Researcher: The target is an HTH LytTR-type domain-containing protein from Bacteroidota: MNAYLFIHYDRKFIRIRLDEILYVFAEGQRSKIVTGNATYLPHLQIGKLEKCLPPDHFLRINRSTIVPLDKITWFTKEEVSVNGQVIGIGGRYLDDLKGRICLPMFCAELK

The starting antibody Fv, numbered sequentially along each chain, is: VH: QVQLVESGGGLVKPGGSLRLSCAASGFTFDEYQMTWIRQAPGQGLEWVSYISRGGGRTYYADSVKGRFTISRDNAKNSLFLQMNSLRVEDTAVYYCARNGHINSLDVWGQGTTVTVSS VL: DIQMTQSPSSLSASVGDRVTITCRASQSIYHNLNWYQQKPGKAPKLLIYAADSLQSGVPSRFSGSGSGTDFTLTISSLQPEDFATYYCQQTNTSPFTTFGQGTRLEIK

A model of the two together, with the target as the first chain:
Amino acid sequence: MNAYLFIHYDRKFIRIRLDEILYVFAEGQRSKIVTGNATYLPHLQIGKLEKCLPPDHFLRINRSTIVPLDKITWFTKEEVSVNGQVIGIGGRYLDDLKGRICLPMFCAELK
Amino acid sequence: QVQLVESGGGLVKPGGSLRLSCAASGFTFDEYQMTWIRQAPGQGLEWVSYISRGGGRTYYADSVKGRFTISRDNAKNSLFLQMNSLRVEDTAVYYCARNGHINSLDVWGQGTTVTVSS
Amino acid sequence: DIQMTQSPSSLSASVGDRVTITCRASQSIYHNLNWYQQKPGKAPKLLIYAADSLQSGVPSRFSGSGSGTDFTLTISSLQPEDFATYYCQQTNTSPFTTFGQGTRLEIK
């Protein structure tokens, strides 16, 4: 399945390929979508944008940041490494991460 | 108002110790990683140390590793830098800073001055 | 280690001028670059994060651009309060991070 998102930006609906997204973060009432080639700043709060992203590929890790799951290399109860950069996990977001990643200790909780 | 206030700087002889403190207010301190940055007189900015929001992970610049220890007390909204075996080249203004979006340093204290001199 | 080189080391400009300061990374850092302003005797202030995102409360005459190795901070119309030293910072290897050596901007 080709995965993409349409956003309203610069008076247009622009297609963004989900596999090109490096991270998303809150910027006031807008969300900044960063790709390898460009950045986009739709007028959409991060919580609403989160609902438009497939939950099996993207995870909100704190109140201001969404990351692609396939770019996480390691995590702890406090931090996640994304593309070599360490970013903090908000406390209530850690349970969501554990629930989406199948590990020997977490696999019994996946349904 | 979001605010960071450093204290504990002063004059110390080489080989001595100082403990810097940083008091945070106006935000939920235990939700943020914190960073120490220093600036020697007339020089640029140098990263010193970083601590995760709960304190479980710490990182240091090579120049201070083994001599400096970063810590935090989230109940007291406080960040600390224990500086041991101080050297003349540690002379600087020390800033505490909050890690914002993608590790940008979006809030800074006013700095505290450390002078290491014979 | 990633080296960050700013150009120029200093410059003078008149109020109203368009000012451009550059920062070059020794290897690709993608968009992981921030810009700070520091006035004499004061702490640095974040201007731009993630190469081109304007920090809340920063005047719109400031803008950032670039990706990979070459980055630019632009002040579209210089104001008297913009007299300061400007630093870039790479965060591609955070928590290990590197600042440029700074660019001092003087008003003529």

How does it sit?

Modeller: VH CDR2 meets target E78, E79 and I89, while VH CDR3 lies against target Y23, F25 and Q85. VL covers the target's K32–T39 stretch and reaches Q85 and V86. All structures and outcomes here are predictions, with no measurements behind them.

Researcher: The first step is VH G55R + VL D52Q. G55 grazes target E78; D52 salt-bridges target K32 and hydrogen-bonds T39. How would you characterise the outcome?

Modeller: Improved predicted binding, making this the baseline. R55 still only grazes E78. Q52 keeps the T39 bond, packs against target N37 and A38, and hydrogen-bonds the T35 and A38 backbone. The longer, neutral amide may suit this turn.

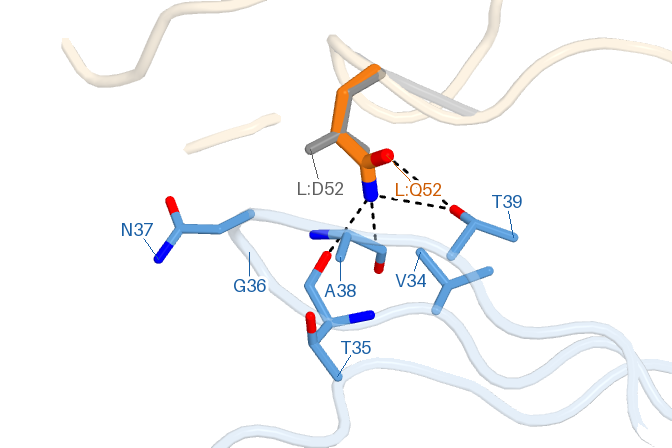
VL D52Q beside target V34–T39, with the old side chain gray, the new orange and the target blue. These views use one predicted model apiece and draw its polar contacts as dashes; the discussion ignores those that don't recur across predictions.

Researcher: In VH R53L + R55G, R53 bonds to target I89's backbone and R55 skims E78. True or false: this binds less tightly than the baseline?

Modeller: False; it is predicted to bind more tightly, and both mutations stay. L53 rests on target G88, and VH Q33 gains contact with I87 and G88. Leucine may suit that exposed strand, and R55 appears dispensable.

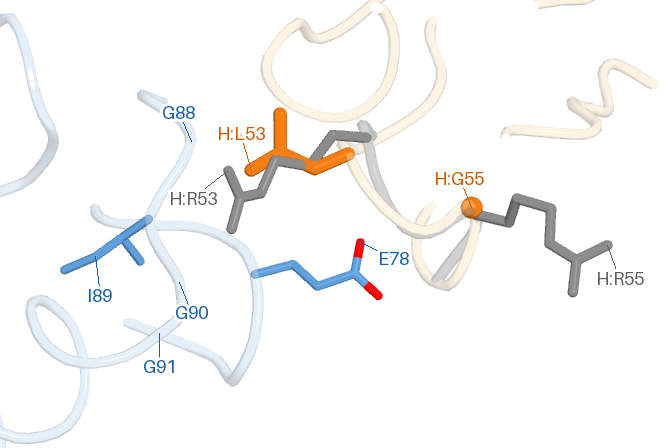
VH R53L + R55G near target E78, G88 and I89.

Researcher: Any benefit from VL L54I + T91S? L54's backbone bonds to target K32, and T91 bonds to Q85.

Modeller: None; it's a large predicted liability. Both bonds survive, but VL N32 loses target N83, and Q52 loses T35 and N37. The loops may shift, though the contacts don't show why.

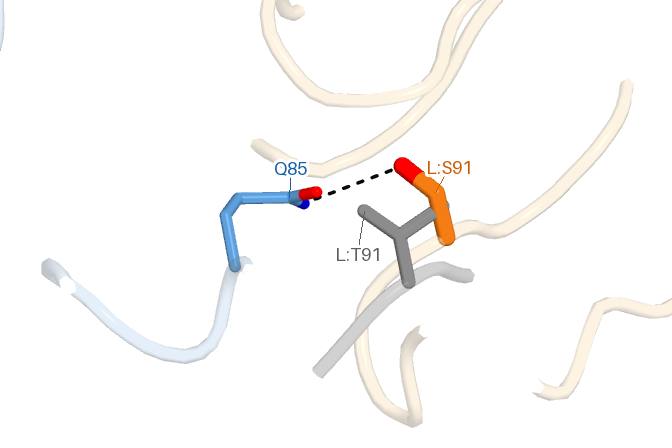
VL T91S beside target Q85.

Researcher: Next is VH S52L + I102F. S52 bonds to target E78 and packs against E78 and E79; I102 touches target Y23, F25 and Q85. The outcome?

Modeller: Severely impaired predicted binding, with no reliable pose. Leucine removes a hydroxyl beside the acids, and phenylalanine may crowd the aromatic patch. Either could be responsible.

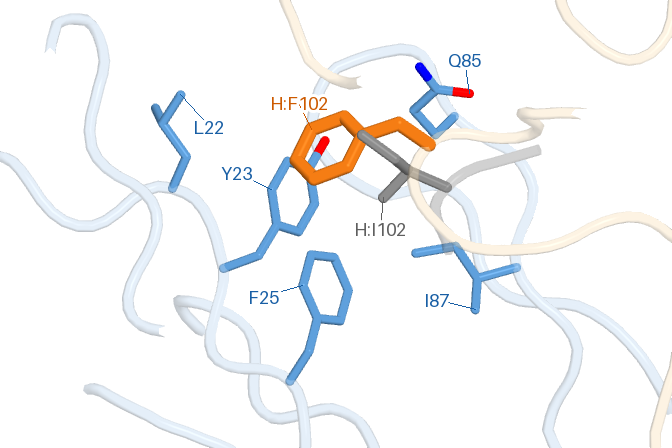
VH I102F among target Y23, F25, Q85 and I87.

Researcher: Take VH G55Y + VL S94L. G55 brushes target E78; S94 touches target Q85 and V86, bonding to the latter's backbone. Is binding weaker?

Modeller: Yes, far weaker in the prediction, and the pose is uncertain. VH position 55 has already accepted arginine, so I suspect the loss of the small, polar S94, without excluding the tyrosine.

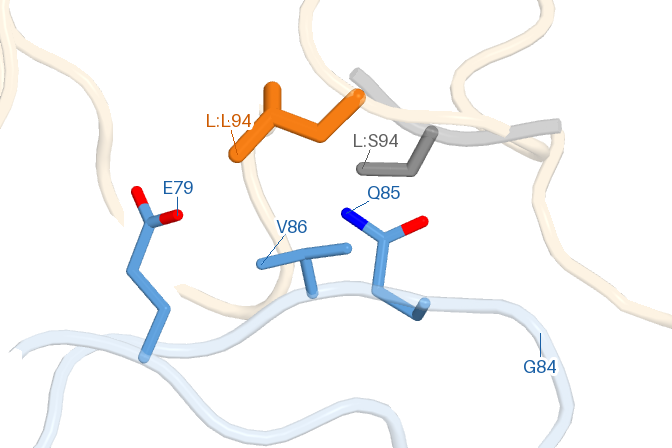
VL S94L beside target G84, Q85 and V86.

Researcher: Does VH L53K + I102T help? L53 rests on target G88, and I102 on Y23, F25 and Q85.

Modeller: No, it's expected to hurt badly. K53 bonds to target I89's backbone, as arginine did, and T102 keeps the same neighbours. Both sites become more polar, probably weakening hydrophobic packing.

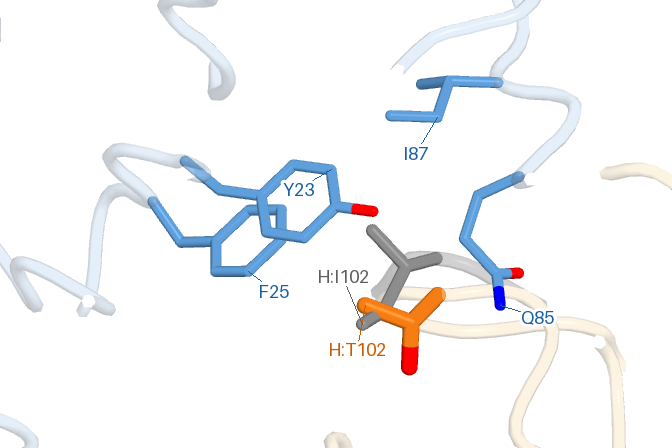
VH I102T against target Y23, F25, Q85 and I87.

Researcher: What about VH H101Y + VH I102F + VL Y49L? All three original residues touch target F25, and Y49 also bonds to K32.

Modeller: Predicted binding is greatly impaired. Y101 bonds to target A26's backbone and F102 reaches V34, but L49 loses steady contact, and VH Q33 leaves target I87 and G88. Larger rings apparently don't compensate.

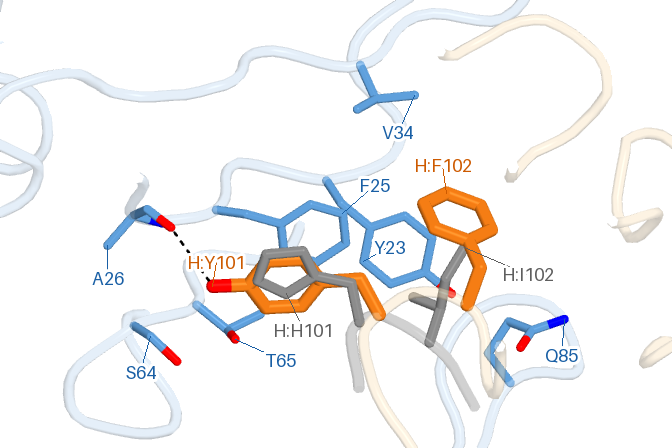
VH I102F + H101Y near target Y23, F25, A26 and V34.

Researcher: In VL H31L + T91S, H31 lies against target L22 and G36, and T91 bonds to Q85. True or false: binding weakens?

Modeller: True, as modelled. S91 holds Q85, but L31 leaves L22 for target G36–A38, and VL Y49 loses F25. Histidine may seat this loop better, though T91S also features in an earlier setback.

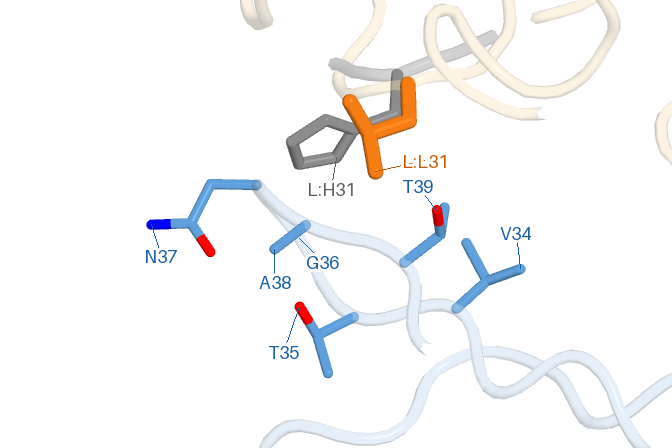
VL H31L beside target V34–T39.

Researcher: Any benefit from VH G54E + N103S? G54's backbone bonds to target E78; N103 bonds to target Q85 and V86's backbone.

Modeller: Yes, a predicted benefit, giving a new baseline. E54 keeps its backbone bond, S103's backbone bonds to Q85, and VH I102 reaches target I87. The smaller serine may let CDR3 settle closer, although neither mutation is isolated.

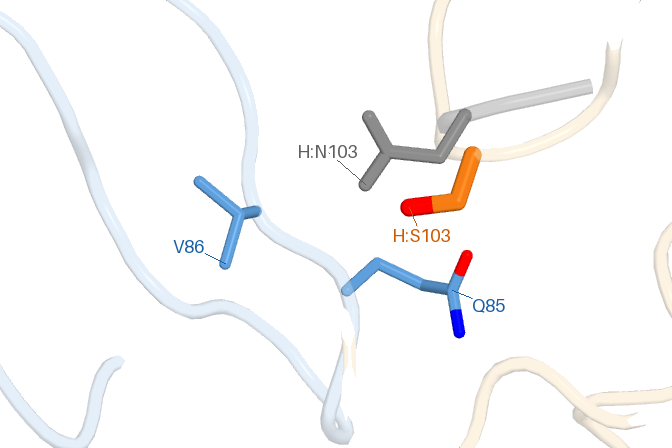
VH N103S beside target Q85 and V86.

Researcher: Now characterise VL S53A + S56Y + T91A. S53 bonds to target T39, S56 skims E27 and K32, and T91 bonds to Q85.

Modeller: Improved predicted binding; all three carry forward. A53 packs against target V34, Y56 against E27, and A91 retains a backbone bond to Q85. VH H101 gains bonds to target A26 and S64. Closer packing plausibly outweighs the lost serine and threonine bonds.

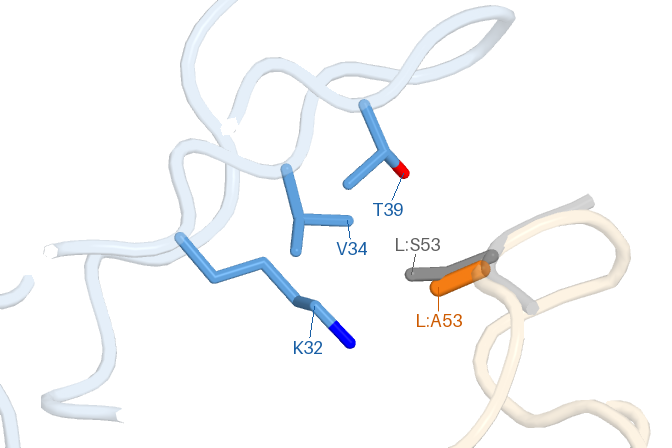
VL S53A near target K32, V34 and T39.

Researcher: Consider VH I102F + VL Y49E + VL T93Y. I102 touches target Y23, F25, Q85 and I87, Y49 holds F25 and K32, and T93 grazes G84. Is this less tight?

Modeller: Much less, by prediction, and no dependable pose emerges. Glutamate replaces a ring beside F25 with a charge near target E27. Every I102F variant fares poorly, but always alongside other mutations.

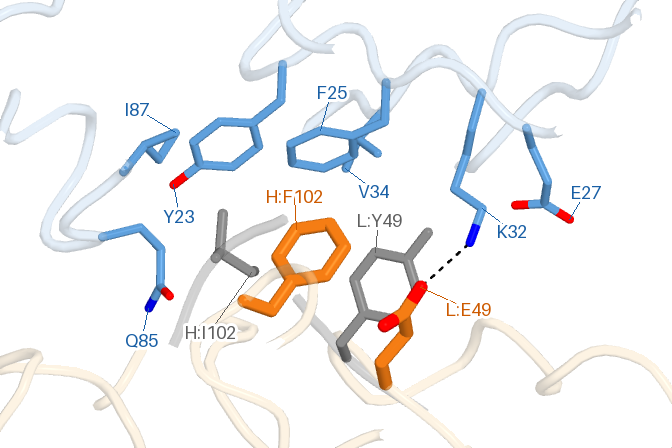
VH I102F + VL Y49E around target Y23, F25, E27 and K32.

Researcher: Anything gained from VH R57V + Y59K? R57 salt-bridges target E79, which Y59 scarcely reaches.

Modeller: No predicted benefit or harm, so the baseline stands. V57 still packs against E79, while K59 makes no lasting contact. The salt bridge seems dispensable, perhaps because water competes for it.

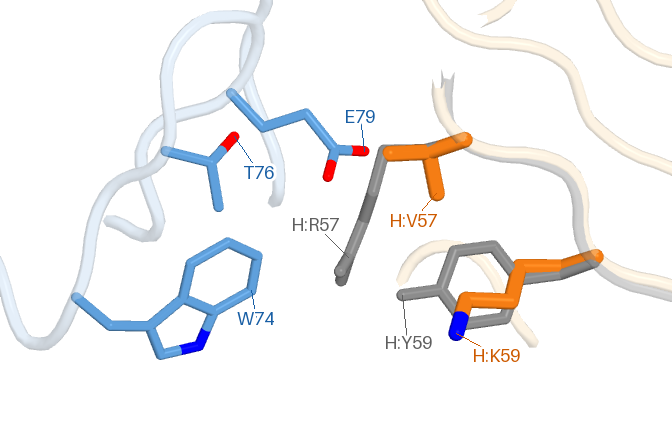
VH R57V + Y59K near target W74, T76 and E79.

Researcher: How does VL H31V + Q52S fare? H31 touches target L22 and bonds to G36's backbone; Q52 engages target T35 and N37–T39.

Modeller: Computed binding is heavily impaired. V31 keeps its packing but loses the hydrogen bond, and S52 holds only T39. Valine cannot donate that bond, and serine is probably too short to span the turn.

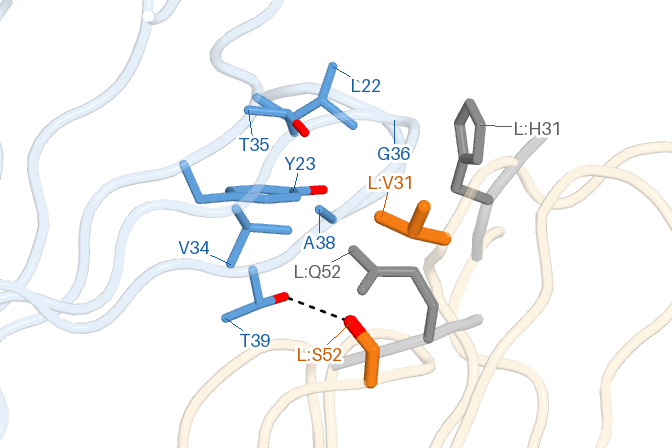
VL Q52S + H31V along target L22 and V34–T39.

Researcher: For VL N32D + Q52D + Y56S, N32 bonds to target Q85 and N83's backbone, Q52 spans the turn, and Y56 rests on E27. True or false: binding drops?

Modeller: True, a steep predicted drop. D32 keeps only Q85, D52 only T39, and S56 loses contact. Unlike the amides, charged aspartates cannot donate hydrogen bonds to backbone carbonyls, which may explain part of it.

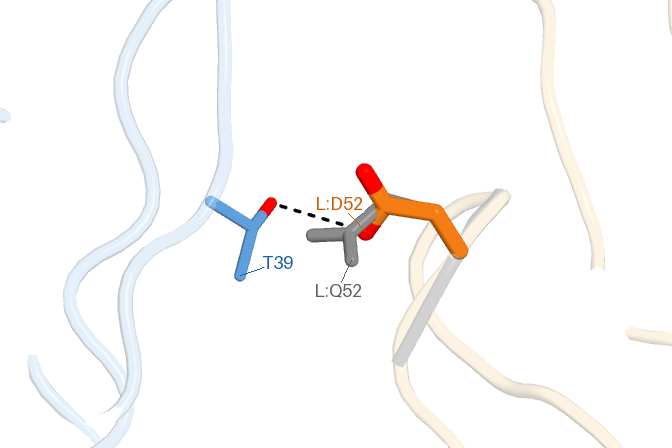
VL Q52D beside target T39.

Researcher: Any benefit from VH L53I + VH Y59N + VL A91V? L53 touches target G88, Y59 brushes E79, and the backbones of L53 and A91 bond to E78 and Q85, respectively.

Modeller: Neither benefit nor harm is predicted, so none is kept. Both backbone bonds persist, I53 leaves G88, V91 packs against Q85, and N59 has no stable partner. Modest aliphatic swaps seem tolerated here.

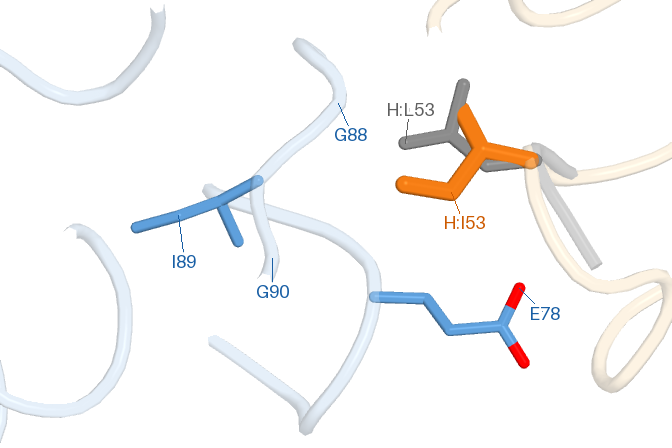
VH L53I near target E78, G88 and I89.

Researcher: And VH E31S + L53F? E31 salt-bridges target R63, while L53 contacts E78 and G88.

Modeller: Sharply impaired predicted binding. S31 loses R63; F53 packs against target G88 and I89 but loses the backbone bond to E78. The missing charge pair, the bulky ring or both could be responsible.

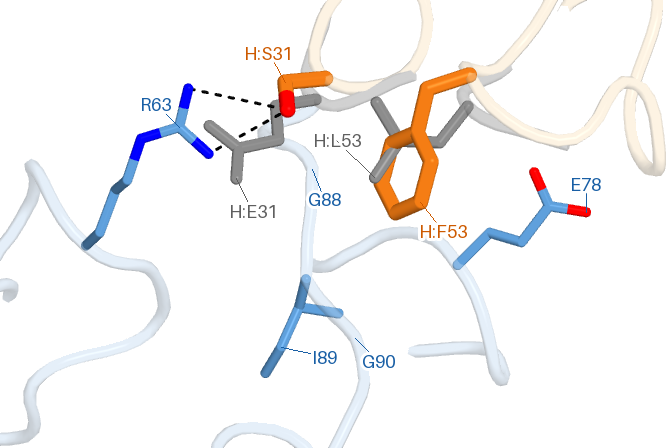
VH L53F + E31S near target R63, E78, G88 and I89.

Researcher: With VL Y56F + T93S, Y56 lies on target E27 and T93 skims G84. Does binding weaken?

Modeller: No, it's predicted to be roughly equal, and the baseline stays. Both contacts persist, suggesting that position 56 needs no hydroxyl.

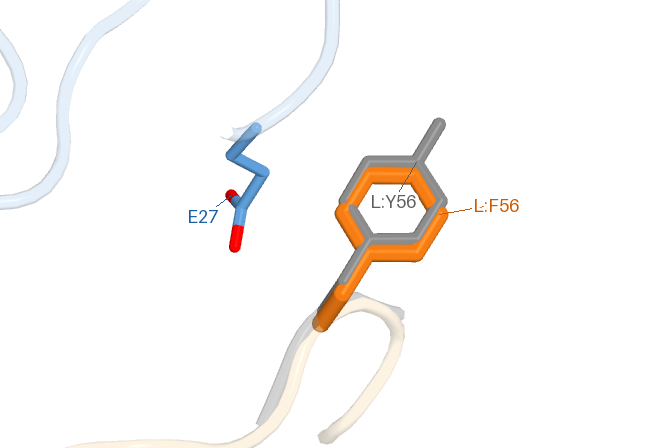
VL Y56F against target E27.

Researcher: Which design is best overall?

Modeller: It carries VH R53L + G54E + N103S and VL D52Q + S53A + S56Y + T91A. Its modelled interface is confident, and its predicted binding is far better than the start's: VH: QVQLVESGGGLVKPGGSLRLSCAASGFTFDEYQMTWIRQAPGQGLEWVSYISLEGGRTYYADSVKGRFTISRDNAKNSLFLQMNSLRVEDTAVYYCARNGHISSLDVWGQGTTVTVSS VL: DIQMTQSPSSLSASVGDRVTITCRASQSIYHNLNWYQQKPGKAPKLLIYAAQALQYGVPSRFSGSGSGTDFTLTISSLQPEDFATYYCQQANTSPFTTFGQGTRLEIK

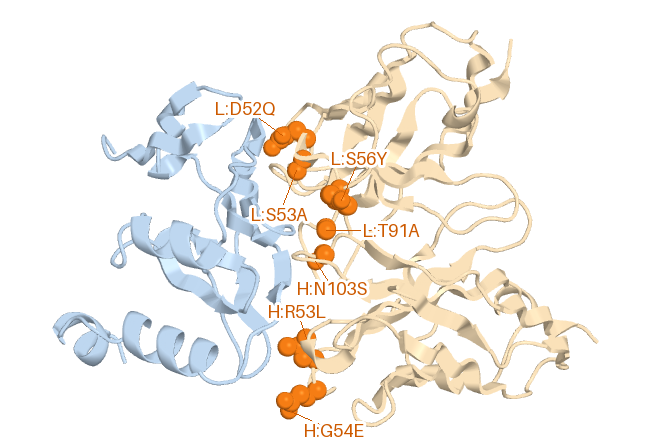
The final complex, target pale blue and binder pale orange, with changed side chains as orange spheres.

Researcher: What does this target want from a binder?

Modeller: Mutations come in groups, so individual preferences are inferences. The predictions favor covering the target's Y23, F25 and I87 patch with aliphatic VH I102, with VH H101 and VL Y49 against F25. They favor hydrogen-bonding side chains along the target's backbone: VL H31 and Q52 at the T35–T39 turn, N32 at N83, and S94 at V86.

Small residues suit VH 52, VH 103 and VL 53. Leucine or isoleucine suits VH 53, alanine or valine VL 91, and an aromatic ring VL 56. Keep VH E31 opposite target R63, whereas VH 57 and 59 look flexible. Avoid bulk at VH 52, VH 102 and VL 94, polar replacements at VH 53 and 102, losing the ring at VL 49, and shortening VL Q52.